The target is the flagellar hook assembly protein FlgD from Buchnera aphidicola: MNILDNNLINNNTYISNNNEIYLKKNNELNSKNNFLKLLIAQIKNQDPIDPIKNTDITSLLTQIENTNDIKKVNDTLLHISENSNNLTLAQTSEIIGHGVLFPSYQIEHDNSKDNIFGVYLSEDTTFADATISDKDGKIIFFKDLSNFKAGVHQFKWDDSYDKDIKILDGMYNINVNARNDKKLIFCQPLVYGMVDGIINVDNNKKMADLGKFGLIELNSIKKIF

The starting design is a 63-residue minibinder: SNRERRRELRELRRASRRAIRRVRRALRRLAEIEGADPEIKEAAREELELRLEAYEELYEEAQ

This is the structural model for those sequences.
Amino acid sequence: MNILDNNLINNNTYISNNNEIYLKKNNELNSKNNFLKLLIAQIKNQDPIDPIKNTDITSLLTQIENTNDIKKVNDTLLHISENSNNLTLAQTSEIIGHGVLFPSYQIEHDNSKDNIFGVYLSEDTTFADATISDKDGKIIFFKDLSNFKAGVHQFKWDDSYDKDIKILDGMYNINVNARNDKKLIFCQPLVYGMVDGIINVDNNKKMADLGKFGLIELNSIKKIF
Amino acid sequence: SNRERRRELRELRRASRRAIRRVRRALRRLAEIEGADPEIKEAAREELELRLEAYEELYEEAQ
């Protein structure tokens, strides 16, 4: 085994396997929390013959949704996941002036450079897509992501979707949808931004200052150029 | 650090154990509710059981 490959496999595999498991579980639990919220809303909007009995069910589900024990699992999972991506103070200084990919639903187009975006997929996909749309909701770029592997993927935002669309500089909306045949999977669009600085905020969290994109947590950065 | 990570995993184990107890209690209380819409009761049961399985997996994985 190649020494470089072994080091990359060990670091990426150990960090990726351990923390991807907890991140995937946290995403699964968040999806189930959303289902409980939808179920509670459905029950509350019904006009049943016996609303008192359904109210007992909604009270039970609401208690689960709001219990500190459940919230503690979610918070601890997120903390573990973020720590795998934490940068040391020295590494933090090294990213100033570098480009990064980070989660965002807004993406900038700049005709003076290559425009890129990314996608984070928590699981392998059977059906998936990425779309970029203008402020009116018109799709100006589309990328098929079906049958992709889990992980971070990088793409060029170019005219390959429609050569007749002229893309003006400015801010656009980006979205990603992904499924495994079994269910919706967690995915995030990733956009490019330049790190202008690092800011410590409350509770010893470090934030990257990305200029017009604002502040993001260092743990959310998926790639450093 | 390894020490910090071990502490975080212990916290996850304890939180998962408490979450398991809460969901199991909710499943027992759900079974005792009478006169409610049986489709809604079954949907709530199924979701709670899926969540229970997820917390049980976390408990075992968190060493």

The site is largely helical. The binder's two helices and connecting loop cover nonpolar target residues, including F35, I57, L61, V73 and L77, and form salt bridges with target K25 and D69. All structures and binding effects here are computed, and none has been tested experimentally.

Each mutant is built from and compared with the reference, the best design so far. Substitutions always refer to the binder.

## Mutant 1: R18K, L58P

With R18K and L58P, predicted affinity decreases. In the reference, R18 pairs with target D69, while L58 rests against target Y22, K25 and L77. The mutant cannot be placed reliably on the target. Proline, which lacks a backbone hydrogen-bond donor, may disrupt helix 2.

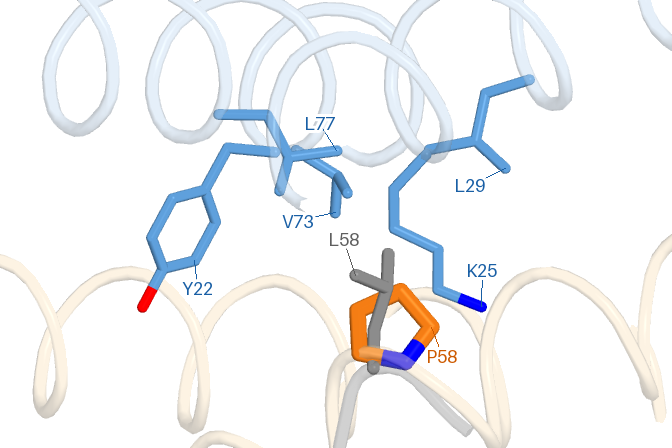
L58P beside target Y22, K25 and L77, with the old side chain gray, the new one orange and target residues blue. In every panel, a dashed line is a polar contact in that particular model; only those that persist from model to model count as bonds in the text.

## Mutant 2: E8Q, R18Q

The modelled interaction gets weaker with E8Q and R18Q. Both remove charges from helix 1, where E8 hydrogen-bonds to target H79 and R18 pairs with target D69. Those charges may help orient the binder, but the mutant's binding geometry is too uncertain to tell.

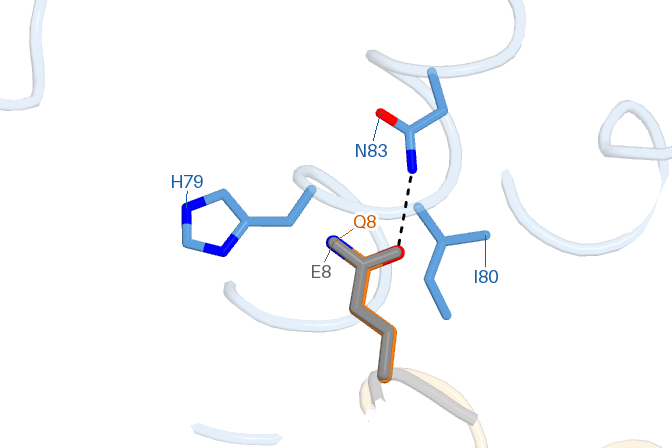
E8Q near target H79, I80 and N83.

## Mutant 3: E47Y

E47Y increases predicted affinity. Glutamate at this helix 2 position touches only target F35, whereas tyrosine also reaches K32, L36 and L61. An aromatic ring probably suits this mostly nonpolar patch better than a carboxylate, which is costly to remove from water. This mutant becomes the reference.

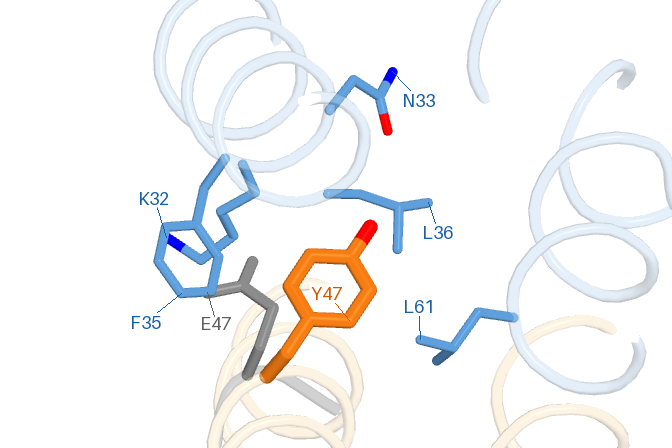
E47Y among target K32, F35, L36 and L61.

## Mutant 4: R18K

R18K alone leaves predicted affinity about the same and is not kept. Lysine preserves the positive charge and, like arginine, lies against target D69. This points to proline as the likelier problem in mutant 1, although the reference has since changed.

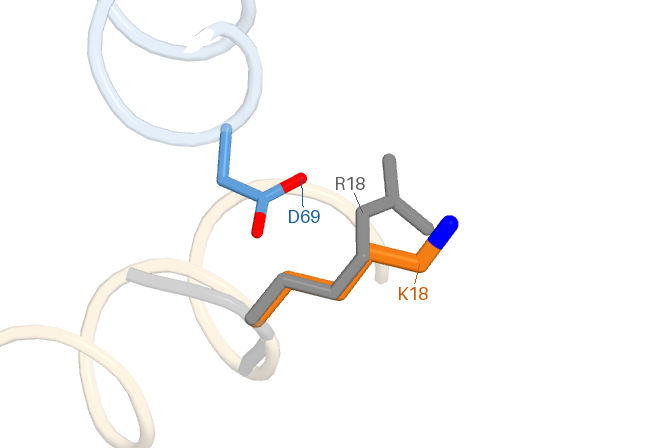
R18K next to target D69.

## Mutant 5: I40A, R51I

Combining I40A and R51I makes the modelled interaction much stronger. Early in helix 2, A40 keeps the contact with target I43 but gives up Q46 and I57. Farther along, I51 trades arginine's hydrogen bond to target N33 for packing against target K32, whose backbone now hydrogen-bonds to binder Y47.

Alanine favors helices, and isoleucine may spare the interface a partly buried charge, but neither effect is isolated. Both substitutions enter the reference.

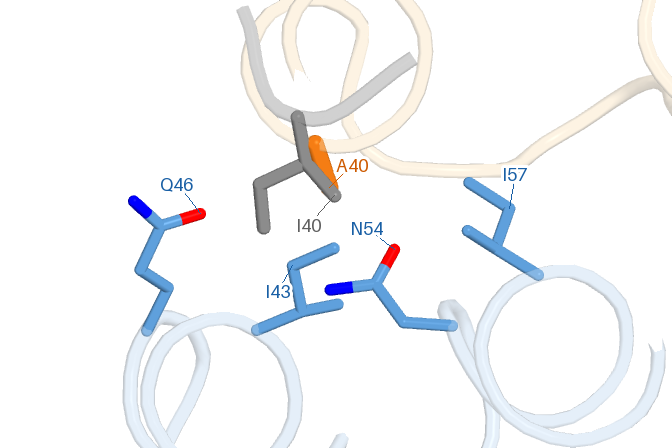
I40A with target I43, Q46 and I57.

## Mutant 6: R22K, Y55L

Predicted affinity is lower with R22K and Y55L. On helix 1, K22 retains the salt bridge to target D69 and adds a hydrogen bond to T67. On helix 2, Y55 spans target L29, I70 and V73, while leucine reaches only V73. The lost nonpolar coverage plausibly outweighs the contacts gained.

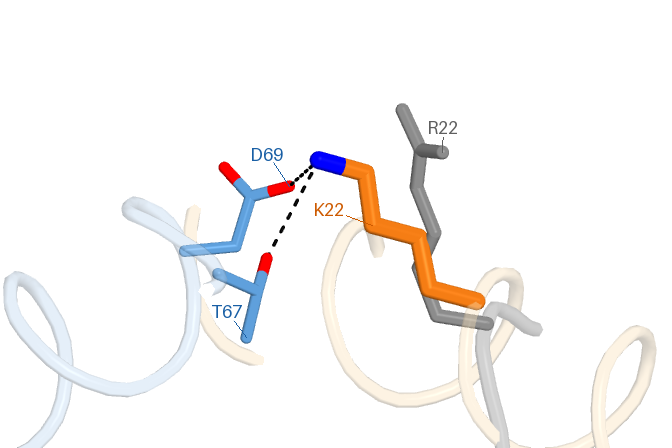
R22K beside target T67 and D69.

## Mutant 7: E11H, R22H

E11H and R22H make little difference to predicted affinity, so the reference stays. Either residue at position 11 only grazes target T76. Binder H22 replaces the salt bridge to target D69 with a hydrogen bond and also touches T67, suggesting that another polar partner can serve here.

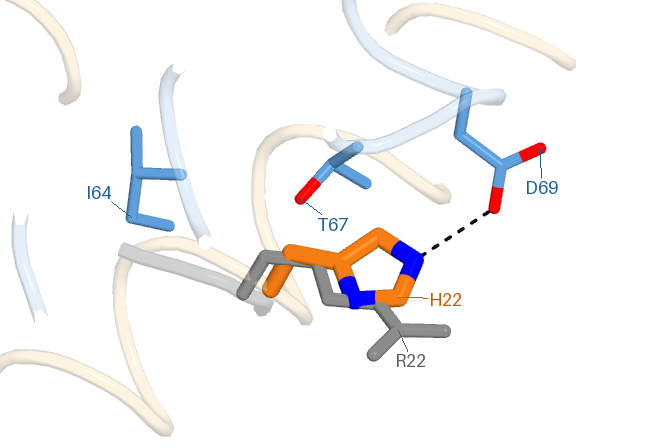
R22H near target I64, T67 and D69.

## Mutant 8: R29I, A36L

With R29I and A36L, predicted affinity decreases sharply. Isoleucine cannot reproduce the hydrogen bond from R29 in helix 1 to target Q63, and leucine may crowd the spot where loop residue A36 meets target I57. Both explanations are tentative, because the mutant has no dependable modelled position.

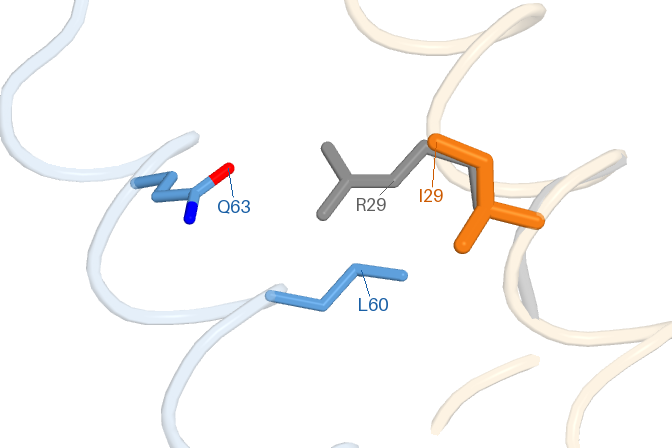
R29I near target L60 and Q63, with the mutant superimposed on the earlier design's pose.

## Mutant 9: A44G, Y47I

A44G together with Y47I makes the modelled interaction much weaker. In the reference, A44 sits against target L61, and Y47 covers target F35, L36 and L39. No trustworthy arrangement emerges for the mutant. Glycine may loosen helix 2, while isoleucine lacks tyrosine's reach and hydroxyl group.

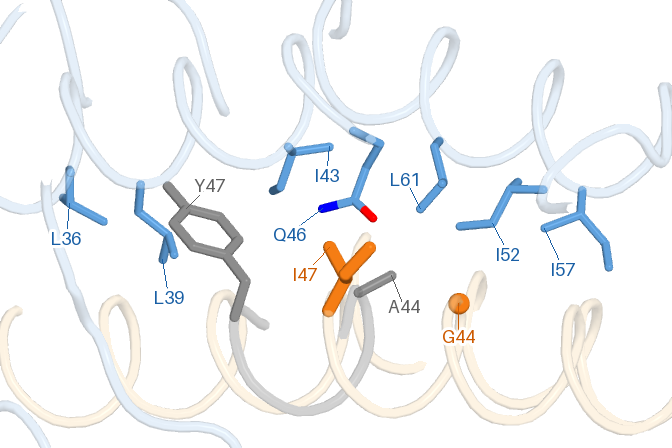
Y47I and A44G with target L36, L39, I57 and L61.

## Mutant 10: A40G, A62E

Predicted affinity is far lower for A40G with A62E. Binder G40 loses most of alanine's contact with target I43. Near the binder's C-terminus, E62 gains a hydrogen bond to target Y22, while its neighbor E61 loses its own and pairs with target K25. Glycine's flexibility and missing methyl group could explain the decrease, as could the rearranged helix end.

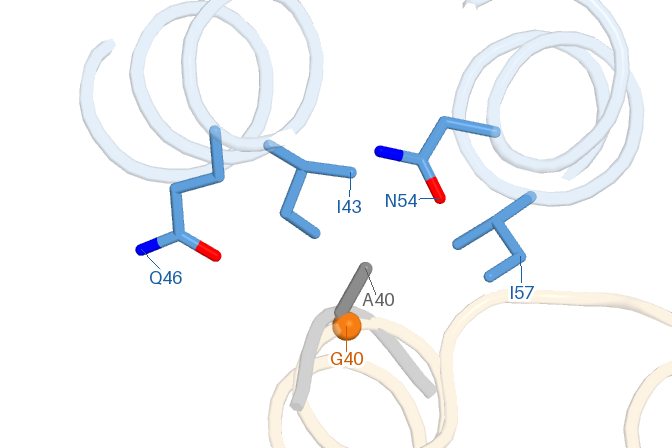
A40G with target I43, Q46 and I57.

## Mutant 11: Y47E, E57Q

Y47E and E57Q decrease predicted affinity. Binder E47 still touches target F35 and L39, but loses L36 and the hydrogen bond to the K32 backbone. Binder Q57 turns the salt bridge with target K25 into a hydrogen bond. The result agrees with the preference for tyrosine in mutant 3, though the lost charge pair may contribute.

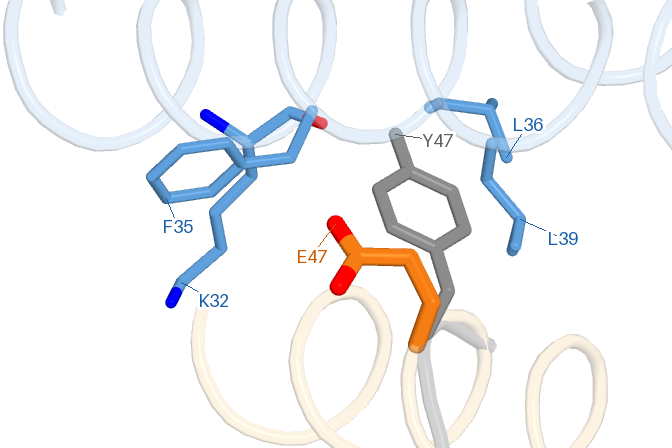
Y47E among target K32, F35, L36 and L39, with the old binder superimposed on the new pose.

## Mutant 12: E11K, A15L

The modelled interaction is essentially unchanged by E11K and A15L, and neither is kept. On helix 1, K11 makes fuller contact with target T76. Binder L15 touches target K72 but loses alanine's contact with V73, so gains and losses may cancel.

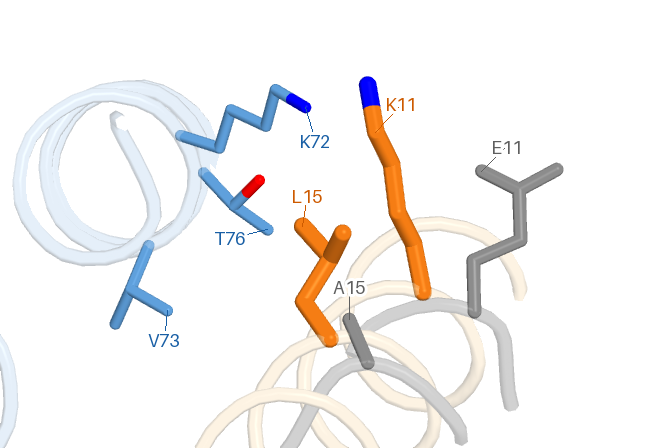
A15L and E11K facing target K72, V73 and T76.

## Mutant 13: E46F

Predicted affinity holds steady with E46F, and the reference stands. The ring on helix 2 settles against target L184, which glutamate only brushes. Meanwhile, binder L30 loses target I57, and binder Y47 loses its hydrogen bond, possibly offsetting the gain.

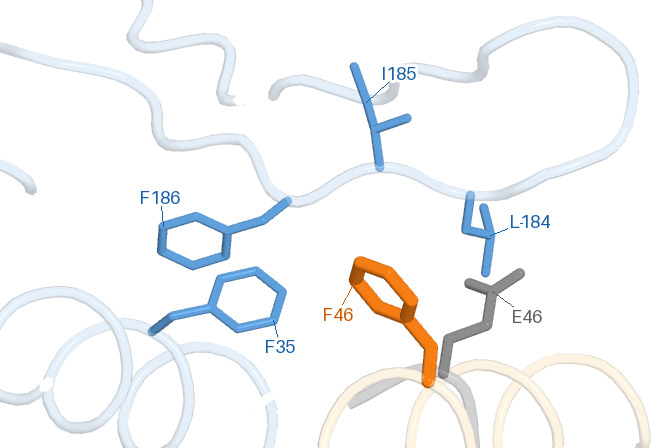
E46F near target F35, L184 and F186.

## Mutant 14: S16T, A54F

With S16T and A54F, predicted affinity is higher. Position 16 on helix 1 hardly reaches target V73 with either side chain. On helix 2, A54 touches only target K32, whereas phenylalanine also covers K25, E28 and L29.

Charged side chains have nonpolar stems on which a ring can rest. That broader packing is the likelier cause, although A54F is not tested alone. Both substitutions join the reference.

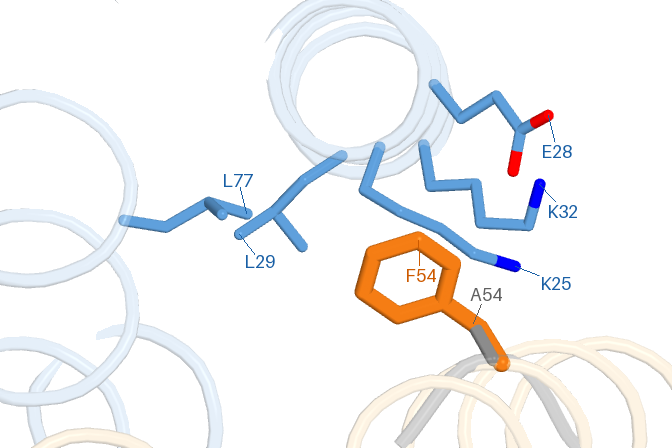
A54F among target K25, E28, L29 and K32.

## Mutant 15: E34D, A62I

E34D and A62I leave predicted affinity much as it is and are not retained. In the loop, D34 loses glutamate's marginal contact with target K53, and at the end of helix 2, I62 skims target Y22 just as alanine does. These side chains appear peripheral.

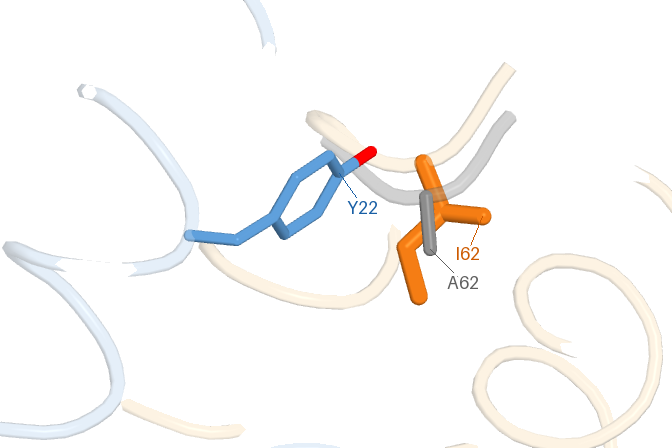
A62I beside target Y22, with the old binder superimposed on the new pose.

## Mutant 16: I51L

I51L yields a modelled interaction of similar strength, so isoleucine stays. Leucine sits more loosely against target K32 and lightly touches I64, while binder Y47 regains its hydrogen bond to the target backbone. Either aliphatic shape seems acceptable.

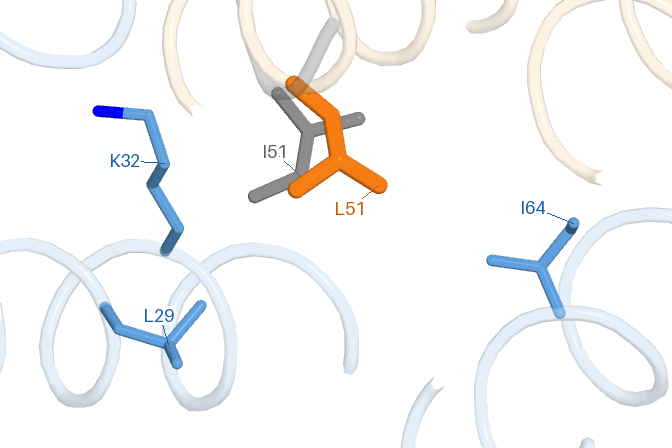
I51L with target L29, K32 and I64.

## Mutant 17: I33M

Predicted affinity shows no clear change with I33M, which is not adopted. Methionine keeps the loop's contacts with target D56 and I57 and adds L60. However, the backbone hydrogen bond between binder D37 and target N54 disappears, perhaps cancelling the benefit.

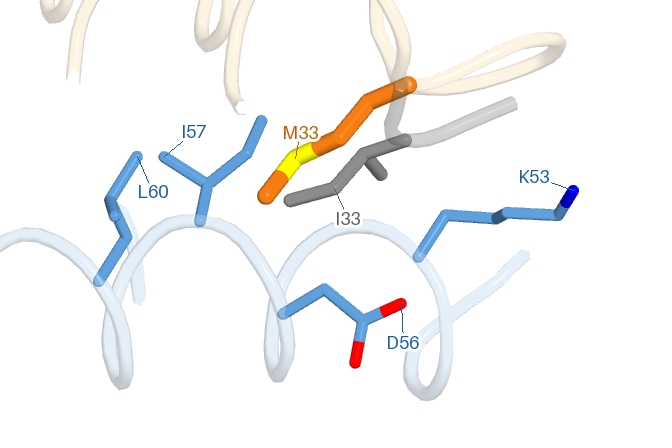
I33M near target D56, I57 and L60.

## What the target wants

The best design carries S16T, I40A, E47Y, R51I and A54F, and its predicted affinity is much higher than that of the start.

Its sequence is: SNRERRRELRELRRATRRAIRRVRRALRRLAEIEGADPEAKEAAREYLELILEFYEELYEEAQ

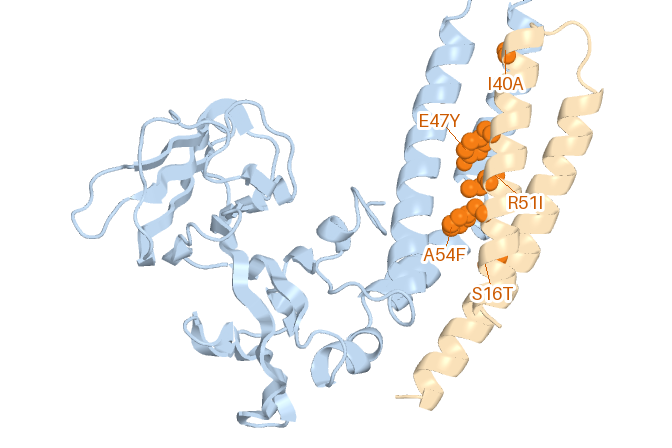
The final complex, with the target pale blue, the binder pale orange and side chains that differ from the start as orange spheres.

The predictions favor a broad nonpolar face on binder helix 2. The clearest case is tyrosine at 47, over target F35, L36 and L39. Paired substitutions also support aromatic rings at binder positions 54 and 55, alanine at 40 and an aliphatic residue at 51. Binder L12 and L58 extend the packing to target Y22 and L77.

Around this face, the favored designs keep polar partners: binder E8 for target H79, binder E57 for target K25, and positive or hydrogen-bonding side chains at 18 and 22 for target D69. Extra nonpolar bulk at binder positions 46 and 62 brings no clear predicted gain.

The predictions argue against proline or glycine in helix 2, neutralizing positions 8 and 18 together, and combining branched nonpolar residues at 29 and 36. Each of these warnings comes from double mutants, so the individual costs remain uncertain.